The target is UPF0235 protein AKJ09_03430, from Myxococcota.

Target sequence: MKLVEKDGAVRIEVHAKPRAKKSRIVGIRGDAVEVSLAAPPVDGAANEELVRTLAKVLDVAKRQIQFVRGEGSRTKLLSVTGLSADEIALKLTRATES

The starting antibody Fv, numbered sequentially along each chain: VH: EVQLQESGAELMKPGASVKISCKATGYIFSHSRFEWIKQRPGHSLEWIGEISLDGDIIYYNEKVKGKVTFTADASSNTAYMQLSSLTSEDSAVYYCARLAGSKSYWGQGTTLTVSS VL: DIELTQSPATLSVTPGDSVSLSCRASQSVMYGVHWYQQKSHESPRLLIKYTSTSMSGIPSRFSGSGSGTDFTLSINSVETEDFGVYFCQQVYKIPYTFGGGTKLDIK

Co-folded model of the target and the binder:
């Protein structure tokens, strides 16, 4: 998992998997975080569910999560404000364990 | 800012149950996470567990399983901790806290006294 | 459970002294430790997260360091408001255990 600090935020590469039964952090594959989403694969619905899922796992408001690139792609770059890279890594890793 | 107001002090008999509340005001969202921490007089802090206001995330210290139950009400921004089968070992100050982000916020503490 | 051993149990100092408080974990802790201050009859206050990340509004005289099993809270030029008890906490594995505390007393 590669977490990049830039412009007062931490950037996270995410691989989105829509049409799942449950929204959750599935695992970490190389530099990216895999996220399953209980949402249809239309970009607006899946993107909204991704932000909701990450906000819950990271314990941040949804507005602290912004798209940098890839809104229309399964490979997305997101930015998170208000947490350090260490806190983000801990929370994402904890979420993969259950 | 966030403020946490706990319920008032409790004097209880052994074997009883008690429910402690923690009401949050200020900047709070429906999935906000809160910690519960115990401190017996003259002792260190003990992590009891955590709960989100929407109830979706709950973790307990294994040592309190069967004694402690967390609930929450997102509509009132209130977290609850129920302690059952009280013994003198449960006499302590109980804090709720919100520790996410760049500042920590703490309730004033709820003193529970279990007298035999 | 991961045990945290804090030393010394009590540290008596004069305001202006610089001090170091030790926290040792029973096993390596990946994200280090948090440090808390508790003054008499008050709720605890989180000073430092993840070994060395200062919380907002914490005076710069407080700093943390360490890795693996050995962690240190440093207070450069202790002020009268700093007297109280200091706790470390690990957040690597549930339950997130605390150390026994170090009491910082006026000499």
């Amino acid at each position: 998992m590669k977490l990049v600090e830039k412009d007062g935020a931490v950037r996270i590469e995410v691989h989105a998997k829509p049409r799942a039964k449950k929204s959750r952090i599935v695992g970490i594959r190389g530099d990216a975080v895999e996220v399953s989403l209980a949402a249809p694969p239309v970009d607006g619905a899946a993107n909204e569910e991704l932000v909701r899922t990450l906000a819950k796992v990271l314990d941040v408001a949804k507005r602290q999560i912004q798209f940098v690139r890839g809104e229309g792609s399964r490979t997305k770059l997101l930015s998170v404000t208000g947490l350090s890279a260490d806190e983000i890594a801990l929370k994402l890793t904890r979420a993969t364990e259950s | 800012e966030v403020q946490l107001q706990e319920s008032g002090a409790e004097l209880m008999k052994p074997g009883a149950s008690v429910k402690i509340s923690c009401k949050a005001t200020g900047y709070i969202f429906s999935h906000s996470r809160f910690e519960w921490i115990k401190q017996r007089p003259g002792h260190s802090l003990e992590w009891i567990g955590e709960i989100s206001l929407d109830g979706d995330i709950i973790y307990y210290n294994e040592k309190v399983k069967g004694k402690v139950t967390f609930t929450a009400d997102a509509s009132s921004n209130t977290a609850y901790m129920q302690l059952s089968s009280l013994t003198s070992e449960d006499s302590a100050v109980y804090y709720c806290a919100r520790l996410a982000g760049s500042k920590s916020y703490w309730g004033q503490g709820t003193t529970l006294t279990v007298s035999s | 459970d991961i045990e945290l051993t804090q030393s010394p149990a009590t540290l008596s100092v004069t305001p202006g002294d610089s001090v170091s408080l030790s926290c040792r974990a029973s096993q390596s802790v990946m994200y280090g430790v948090h440090w808390y201050q508790q003054k008499s009859h008050e709720s605890p206050r989180l000073l430092i997260k993840y070994t060395s990340t200062s919380m907002s509004g914490i005076p710069s005289r407080f700093s943390g360091s360490g890795s693996g099993t050995d962690f240190t809270l440093s207070i450069n030029s202790v002020e009268t408001e700093d007297f109280g008890v200091y706790f470390c906490q690990q957040v690597y594995k549930i339950p997130y255990t605390f150390g026994g505390g170090t009491k910082l007393d006026i000499k």

Every structure and outcome here is a computer prediction, and none has been measured in the lab.

What does heavy-chain D54Y do? Asp54, in CDR-H2, forms a salt bridge with the target's Lys56. The edit is predicted to strongly destabilize the complex, and the candidate has no reliable binding pose. Tyrosine removes a negative charge and adds a large ring, so lost attraction, crowding or both could be responsible. The starting design stays in place.

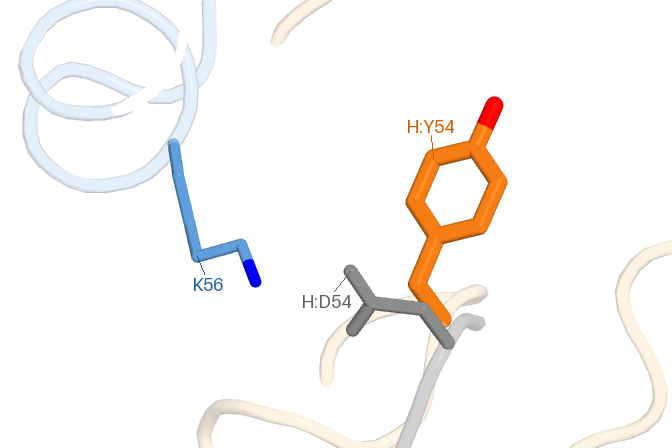
Heavy-chain D54Y laid onto the earlier design's pose, with the old side chain in gray, the new one in orange and the target's Lys56 in blue. The close-ups each come from a single predicted structure, whose polar contacts are dashed; the discussion ignores those that don't recur across predictions.

How does heavy-chain R33I fare? Arg33, in CDR-H1, hydrogen-bonds to the backbone of the target's Lys56 and Val57, while its own backbone bonds to the target's Asp59. The result is a large predicted loss. The antibody can no longer be placed with confidence, plausibly because a short, nonpolar isoleucine side chain has neither the reach nor the hydrogen-bond donors to engage the target's backbone.

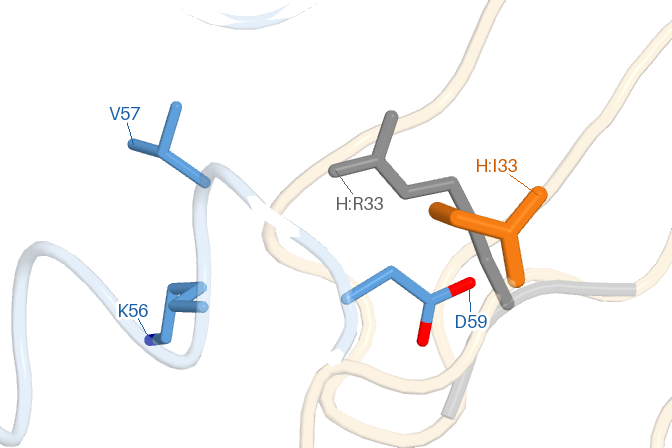
Heavy-chain R33I laid onto the earlier design's pose, beside the target's Lys56, Val57 and Asp59.

What happens with heavy-chain Y27M? Tyr27, also in CDR-H1, rests against the target's Arg63 and hydrogen-bonds to it. Methionine is computed to be highly unfavorable, and leaves the binding arrangement uncertain. A flexible, nonpolar chain is probably a poor substitute for tyrosine, which offers an arginine both a flat surface and a polar hydroxyl.

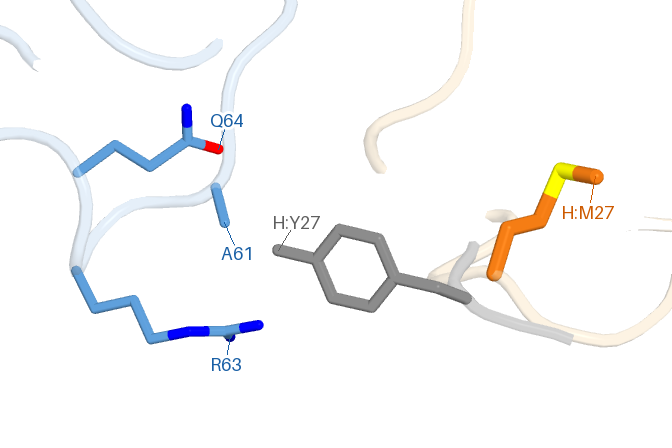
Heavy-chain Y27M laid onto the earlier design's pose, near the target's Ala61, Arg63 and Gln64.

What about light-chain Y92R? Tyr92, in CDR-L3, uses its backbone to hydrogen-bond to the target's Arg94. This edit is predicted to be harmless, but it brings no clear gain and is not kept. The new arginine only grazes the target's Glu97, and the backbone bond is no longer seen. That suggests the interface depends little on either this bond or the tyrosine ring.

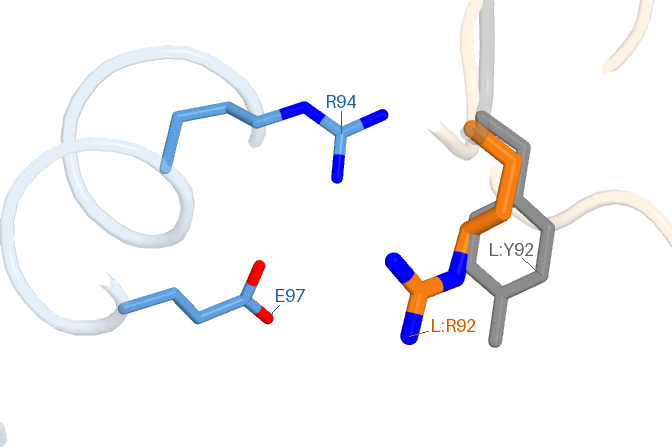
Light-chain Y92R with the target's Arg94 and Glu97.

How does the complex respond to heavy-chain R33K? The edit retains the positive charge of Arg33, which hydrogen-bonds to the target at Lys56, Val57 and Asp59. It is predicted to destabilize the complex. Lys33 makes none of those bonds and merely brushes the target's Asp59. Charge alone therefore seems insufficient: arginine's branched guanidinium group can donate hydrogen bonds in a geometry that neither lysine nor isoleucine reproduces.

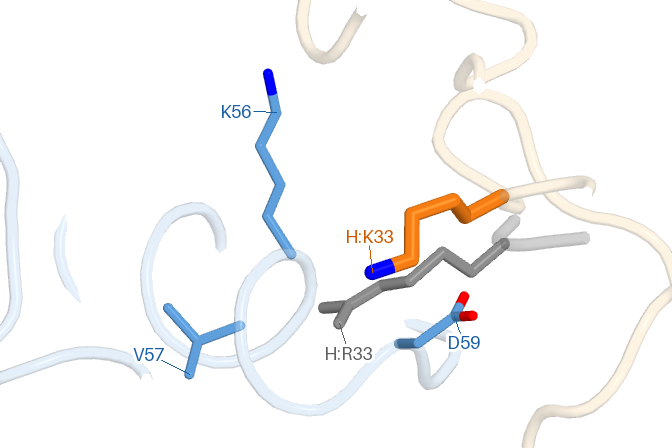
Heavy-chain R33K next to the target's Lys56, Val57 and Asp59.

What comes of heavy-chain R98Y? Arg98, in CDR-H3, forms a salt bridge with Asp59 in a loop of the target. The edit is predicted to be very harmful, and no dependable pose emerges. Tyrosine can hydrogen-bond but carries no positive charge, so the likely cost is leaving that aspartate without its partner.

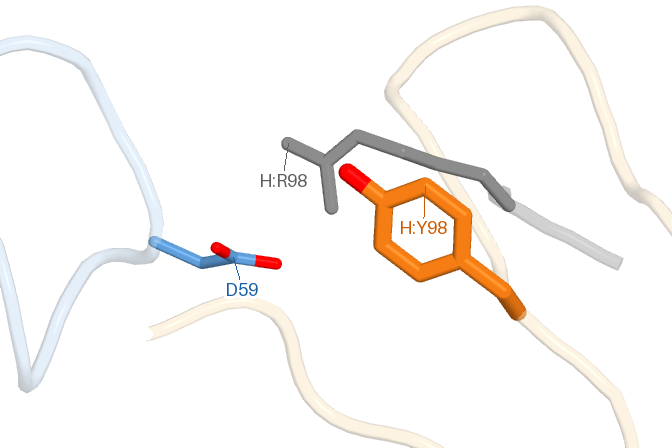
Heavy-chain R98Y with the target's Asp59.

Where does heavy-chain A100K lead? Ala100, further along CDR-H3, lies in light contact with the target's Asp59, Glu87 and Lys91. Lysine brings a large predicted loss, with no trustworthy structure to inspect. Two nearby acids might seem inviting, but a long side chain may not fit where alanine sits, and the target's Lys91 could repel it.

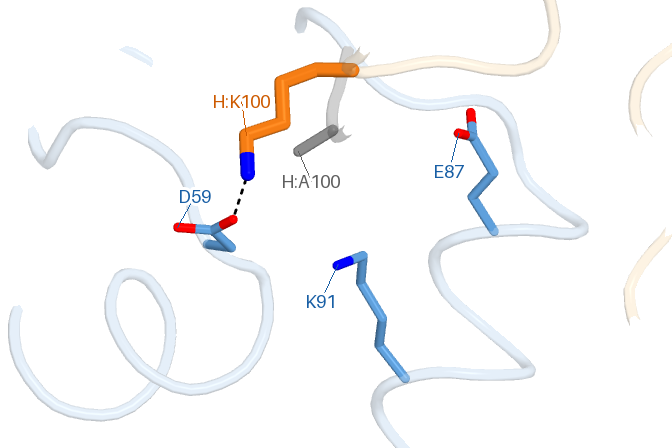
Heavy-chain A100K among the target's Asp59, Glu87 and Lys91.

What is the effect of heavy-chain D54E? Asp54 pairs with the target's Lys56, and glutamate carries the same charge on a side chain one carbon longer. The candidate is computed to be unfavorable. Glu54 still forms the salt bridge, so the contacts do not explain the loss. One possibility is that the longer, more flexible side chain is harder to accommodate.

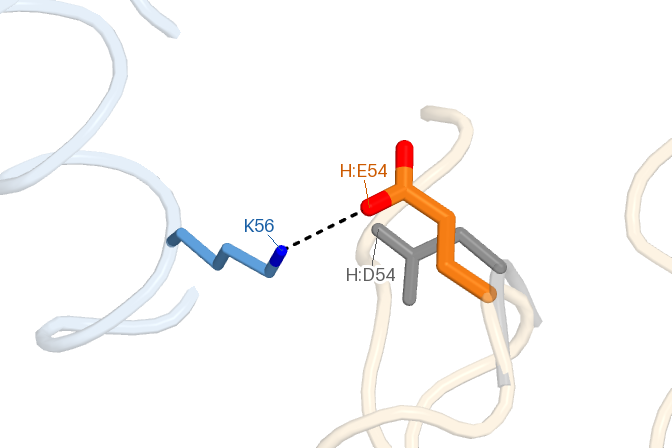
Heavy-chain D54E beside the target's Lys56.

How does heavy-chain S32K turn out? Ser32, in CDR-H1, makes only glancing contact with the target's Asp59. The edit is predicted to destabilize the complex severely, and the pose becomes unreliable. Ser32 lies between heavy-chain His31 and Arg33, which both bond to the target's backbone, so a long, charged side chain may disturb their placement. As at heavy-chain position 100, a nearby acid does not guarantee room for lysine.

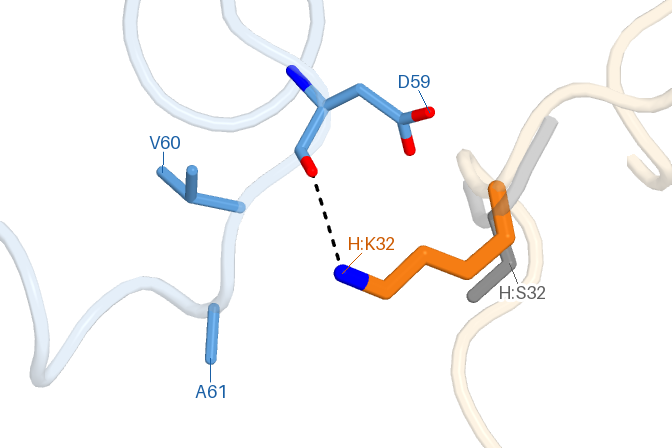
Heavy-chain S32K near the target's Asp59, Val60 and Ala61.

What does heavy-chain D54S change? It replaces Asp54, a salt-bridge partner of the target's Lys56, with a small, neutral residue. The computed effect is roughly neutral, and the starting design remains the best design so far. Ser54 makes no lasting contact with the target. Heavy-chain Asp56, which also pairs with that lysine in the starting design, may cover for it. This suggests that size contributes to the losses with tyrosine and glutamate.

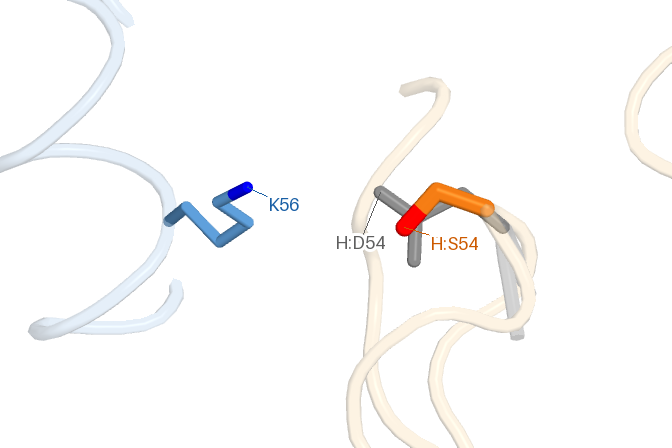
Heavy-chain D54S with the target's Lys56.

What follows from heavy-chain R98L? Here a nonpolar side chain replaces the arginine that pairs with the target's Asp59. It is computed to be highly unfavorable and yields no convincing pose. An aromatic and an aliphatic replacement have now fared alike, which points to what they both lack: a positive charge that can reach the aspartate.

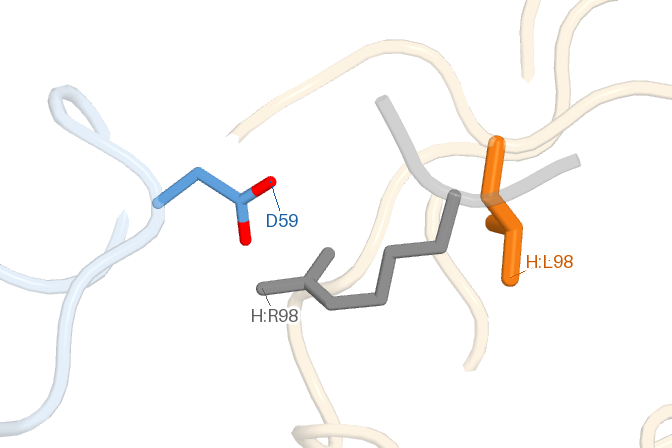
Heavy-chain R98L beside the target's Asp59.

How does heavy-chain F29Y play out? Phe29, in CDR-H1, lies against the target's loop residues Asp59, Val60 and Ala61. The edit is predicted to stabilize the complex, and this candidate becomes the best design so far. Tyr29 keeps the same packing and adds hydrogen bonds to the target's Asp59 side chain and to its backbone at Asp59 and Val60. The gain probably comes from retaining the ring while placing a hydroxyl among the loop's polar groups.

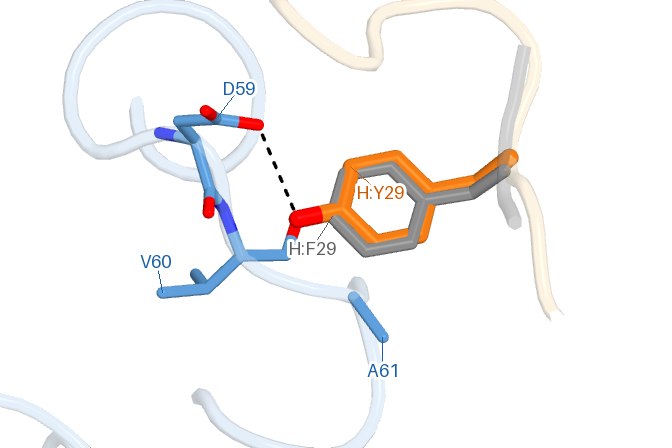
Heavy-chain F29Y with the target's Asp59, Val60 and Ala61.

With heavy-chain F29Y carried forward, what does light-chain Y96P do? Tyr96, in CDR-L3, leans on the target's Arg94 and hydrogen-bonds to it. The outcome is a predicted gain, so the best design so far now carries both edits. Pro96 has no persistent contact with the target, but new packing appears elsewhere: light-chain Tyr50, Val91 and Ile94 meet the target's Asp86, Leu90 and Arg94, respectively. The benefit thus looks indirect. Proline may restrain the loop in a useful shape, or removing the bulky tyrosine may let the light chain settle closer.

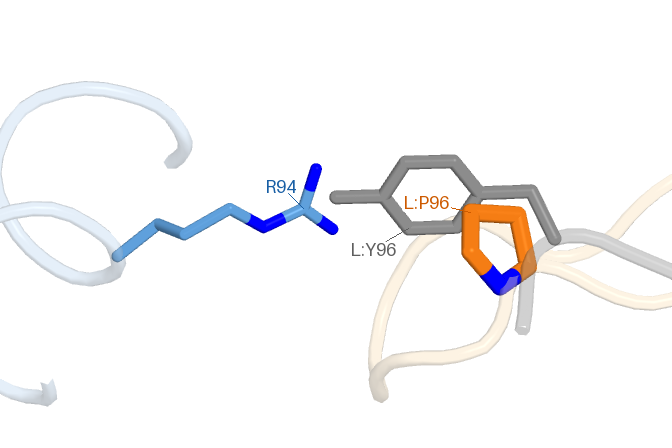
Light-chain Y96P near the target's Arg94.

What happens when heavy-chain R33Y is added? In the best design so far, Arg33 hydrogen-bonds to the backbone of the target's Val57 and rests against its Asp59. Tyrosine is predicted to be very harmful, leaving no well-defined pose. Its rigid ring and single hydroxyl apparently cannot stand in for the guanidinium group. Together with isoleucine and lysine, it suggests that this site needs arginine's particular reach and bonding pattern.

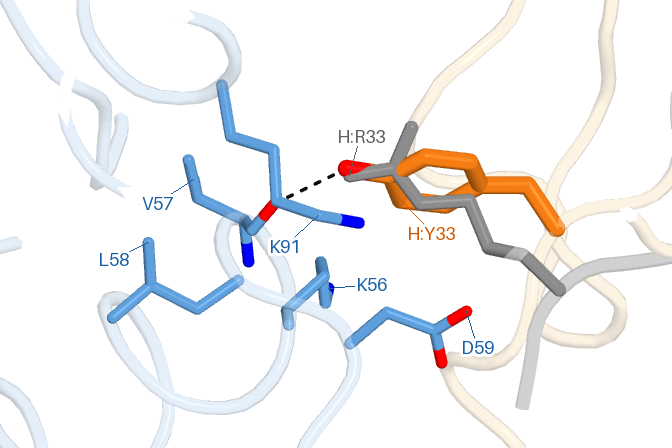
Heavy-chain R33Y with the target's Lys56, Val57, Leu58, Asp59 and Lys91.

How does light-chain Y92P compare? In the best design so far, Tyr92 has no consistent contact with the target. The edit is predicted to make little difference and is not carried forward. Pro92 sits against the target's Leu90 and makes a backbone hydrogen bond to its Arg94. Why these contacts bring no gain is unclear, although the earlier arginine result also suggests a tolerant position.

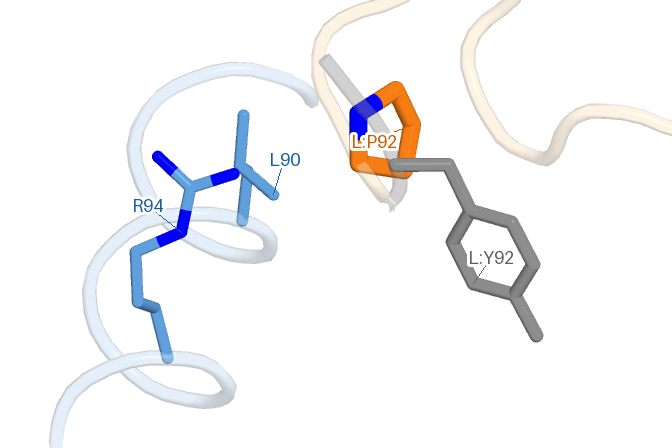
Light-chain Y92P beside the target's Leu90 and Arg94.

What about heavy-chain A100S? Ala100 skims the target's Asp59, Glu87 and Lys91, and serine adds just a hydroxyl. The edit is computed to be about neutral, so alanine stays. Ser100 packs against the target's Asp59 and hydrogen-bonds to its Glu87 and Lys91, while the backbone of heavy-chain Gly101 gains a bond to the same glutamate. These bonds may only repay the cost of stripping water from polar groups. Given the loss with lysine, small size seems to matter most here.

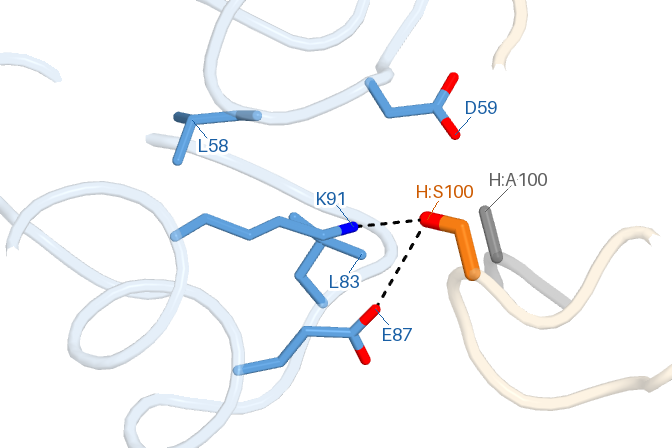
Heavy-chain A100S among the target's Leu58, Asp59, Leu83, Glu87 and Lys91.

What does heavy-chain D54S do alongside the two retained edits? Asp54 still forms its salt bridge with the target's Lys56. This time the edit is predicted to be harmful, and aspartate is kept. Ser54 again has no stable contact with the target, so the local contacts do not explain the different outcome. The salt bridge may count for more in the adjusted interface, a reminder that an edit that is neutral in one design need not be neutral in another.

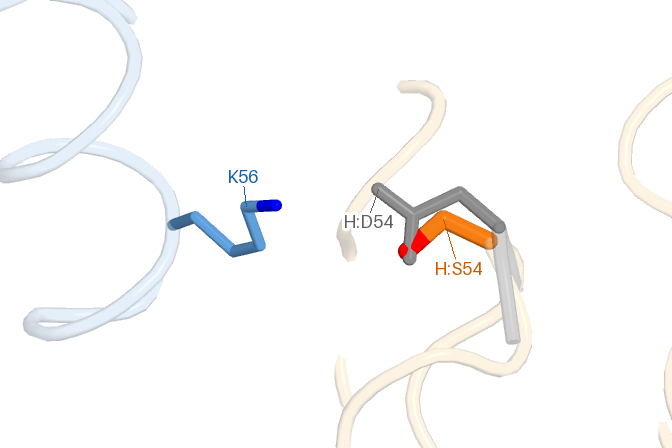
Heavy-chain D54S next to the target's Lys56.

The best design overall combines heavy-chain F29Y with light-chain Y96P. It shows a large predicted gain over the start, and its interface is modelled with confidence.

Final sequence: VH: EVQLQESGAELMKPGASVKISCKATGYIYSHSRFEWIKQRPGHSLEWIGEISLDGDIIYYNEKVKGKVTFTADASSNTAYMQLSSLTSEDSAVYYCARLAGSKSYWGQGTTLTVSS VL: DIELTQSPATLSVTPGDSVSLSCRASQSVMYGVHWYQQKSHESPRLLIKYTSTSMSGIPSRFSGSGSGTDFTLSINSVETEDFGVYFCQQVYKIPPTFGGGTKLDIK

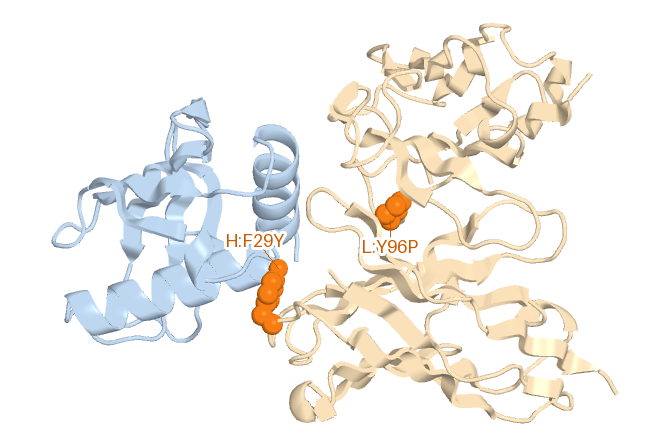
The whole final complex, with the target in pale blue, the binder in pale orange and the side chains changed by heavy-chain F29Y and light-chain Y96P as orange spheres.

Against this target, the predictions favor a heavy chain that grips the stretch from Ala55 to Arg63 with aromatic rings and well-placed polar groups. Heavy-chain Tyr27 bonds to the target's Arg63, and heavy-chain Tyr29 both covers and hydrogen-bonds to the loop from Asp59 to Ala61. Heavy-chain His31, which no edit tests, and Arg33 hold the target's backbone. Complementary charges complete this side, with heavy-chain Arg98 meeting the target's Asp59, and heavy-chain Asp54 and Asp56 meeting its Lys56.

On the light chain, the favored design lies along the target's helix from Asp86 to Arg94. Light-chain Tyr31, Tyr50 and Val91 supply aromatic and nonpolar packing around the target's Leu90, light-chain Ile94 rests on its Arg94, and light-chain Lys49 pairs with its Glu87. These roles come from the modelled structure alone. The edits themselves favor proline over tyrosine at light-chain position 96, apparently for its effect on other residues, and leave some freedom at light-chain position 92.

The predictions argue against replacing heavy-chain Tyr27, Arg33 or Arg98, and even lysine falls short at position 33. They also favor keeping the short aspartate at heavy-chain position 54, and keeping heavy-chain positions 32 and 100 small and free of lysine, however tempting the nearby acids look.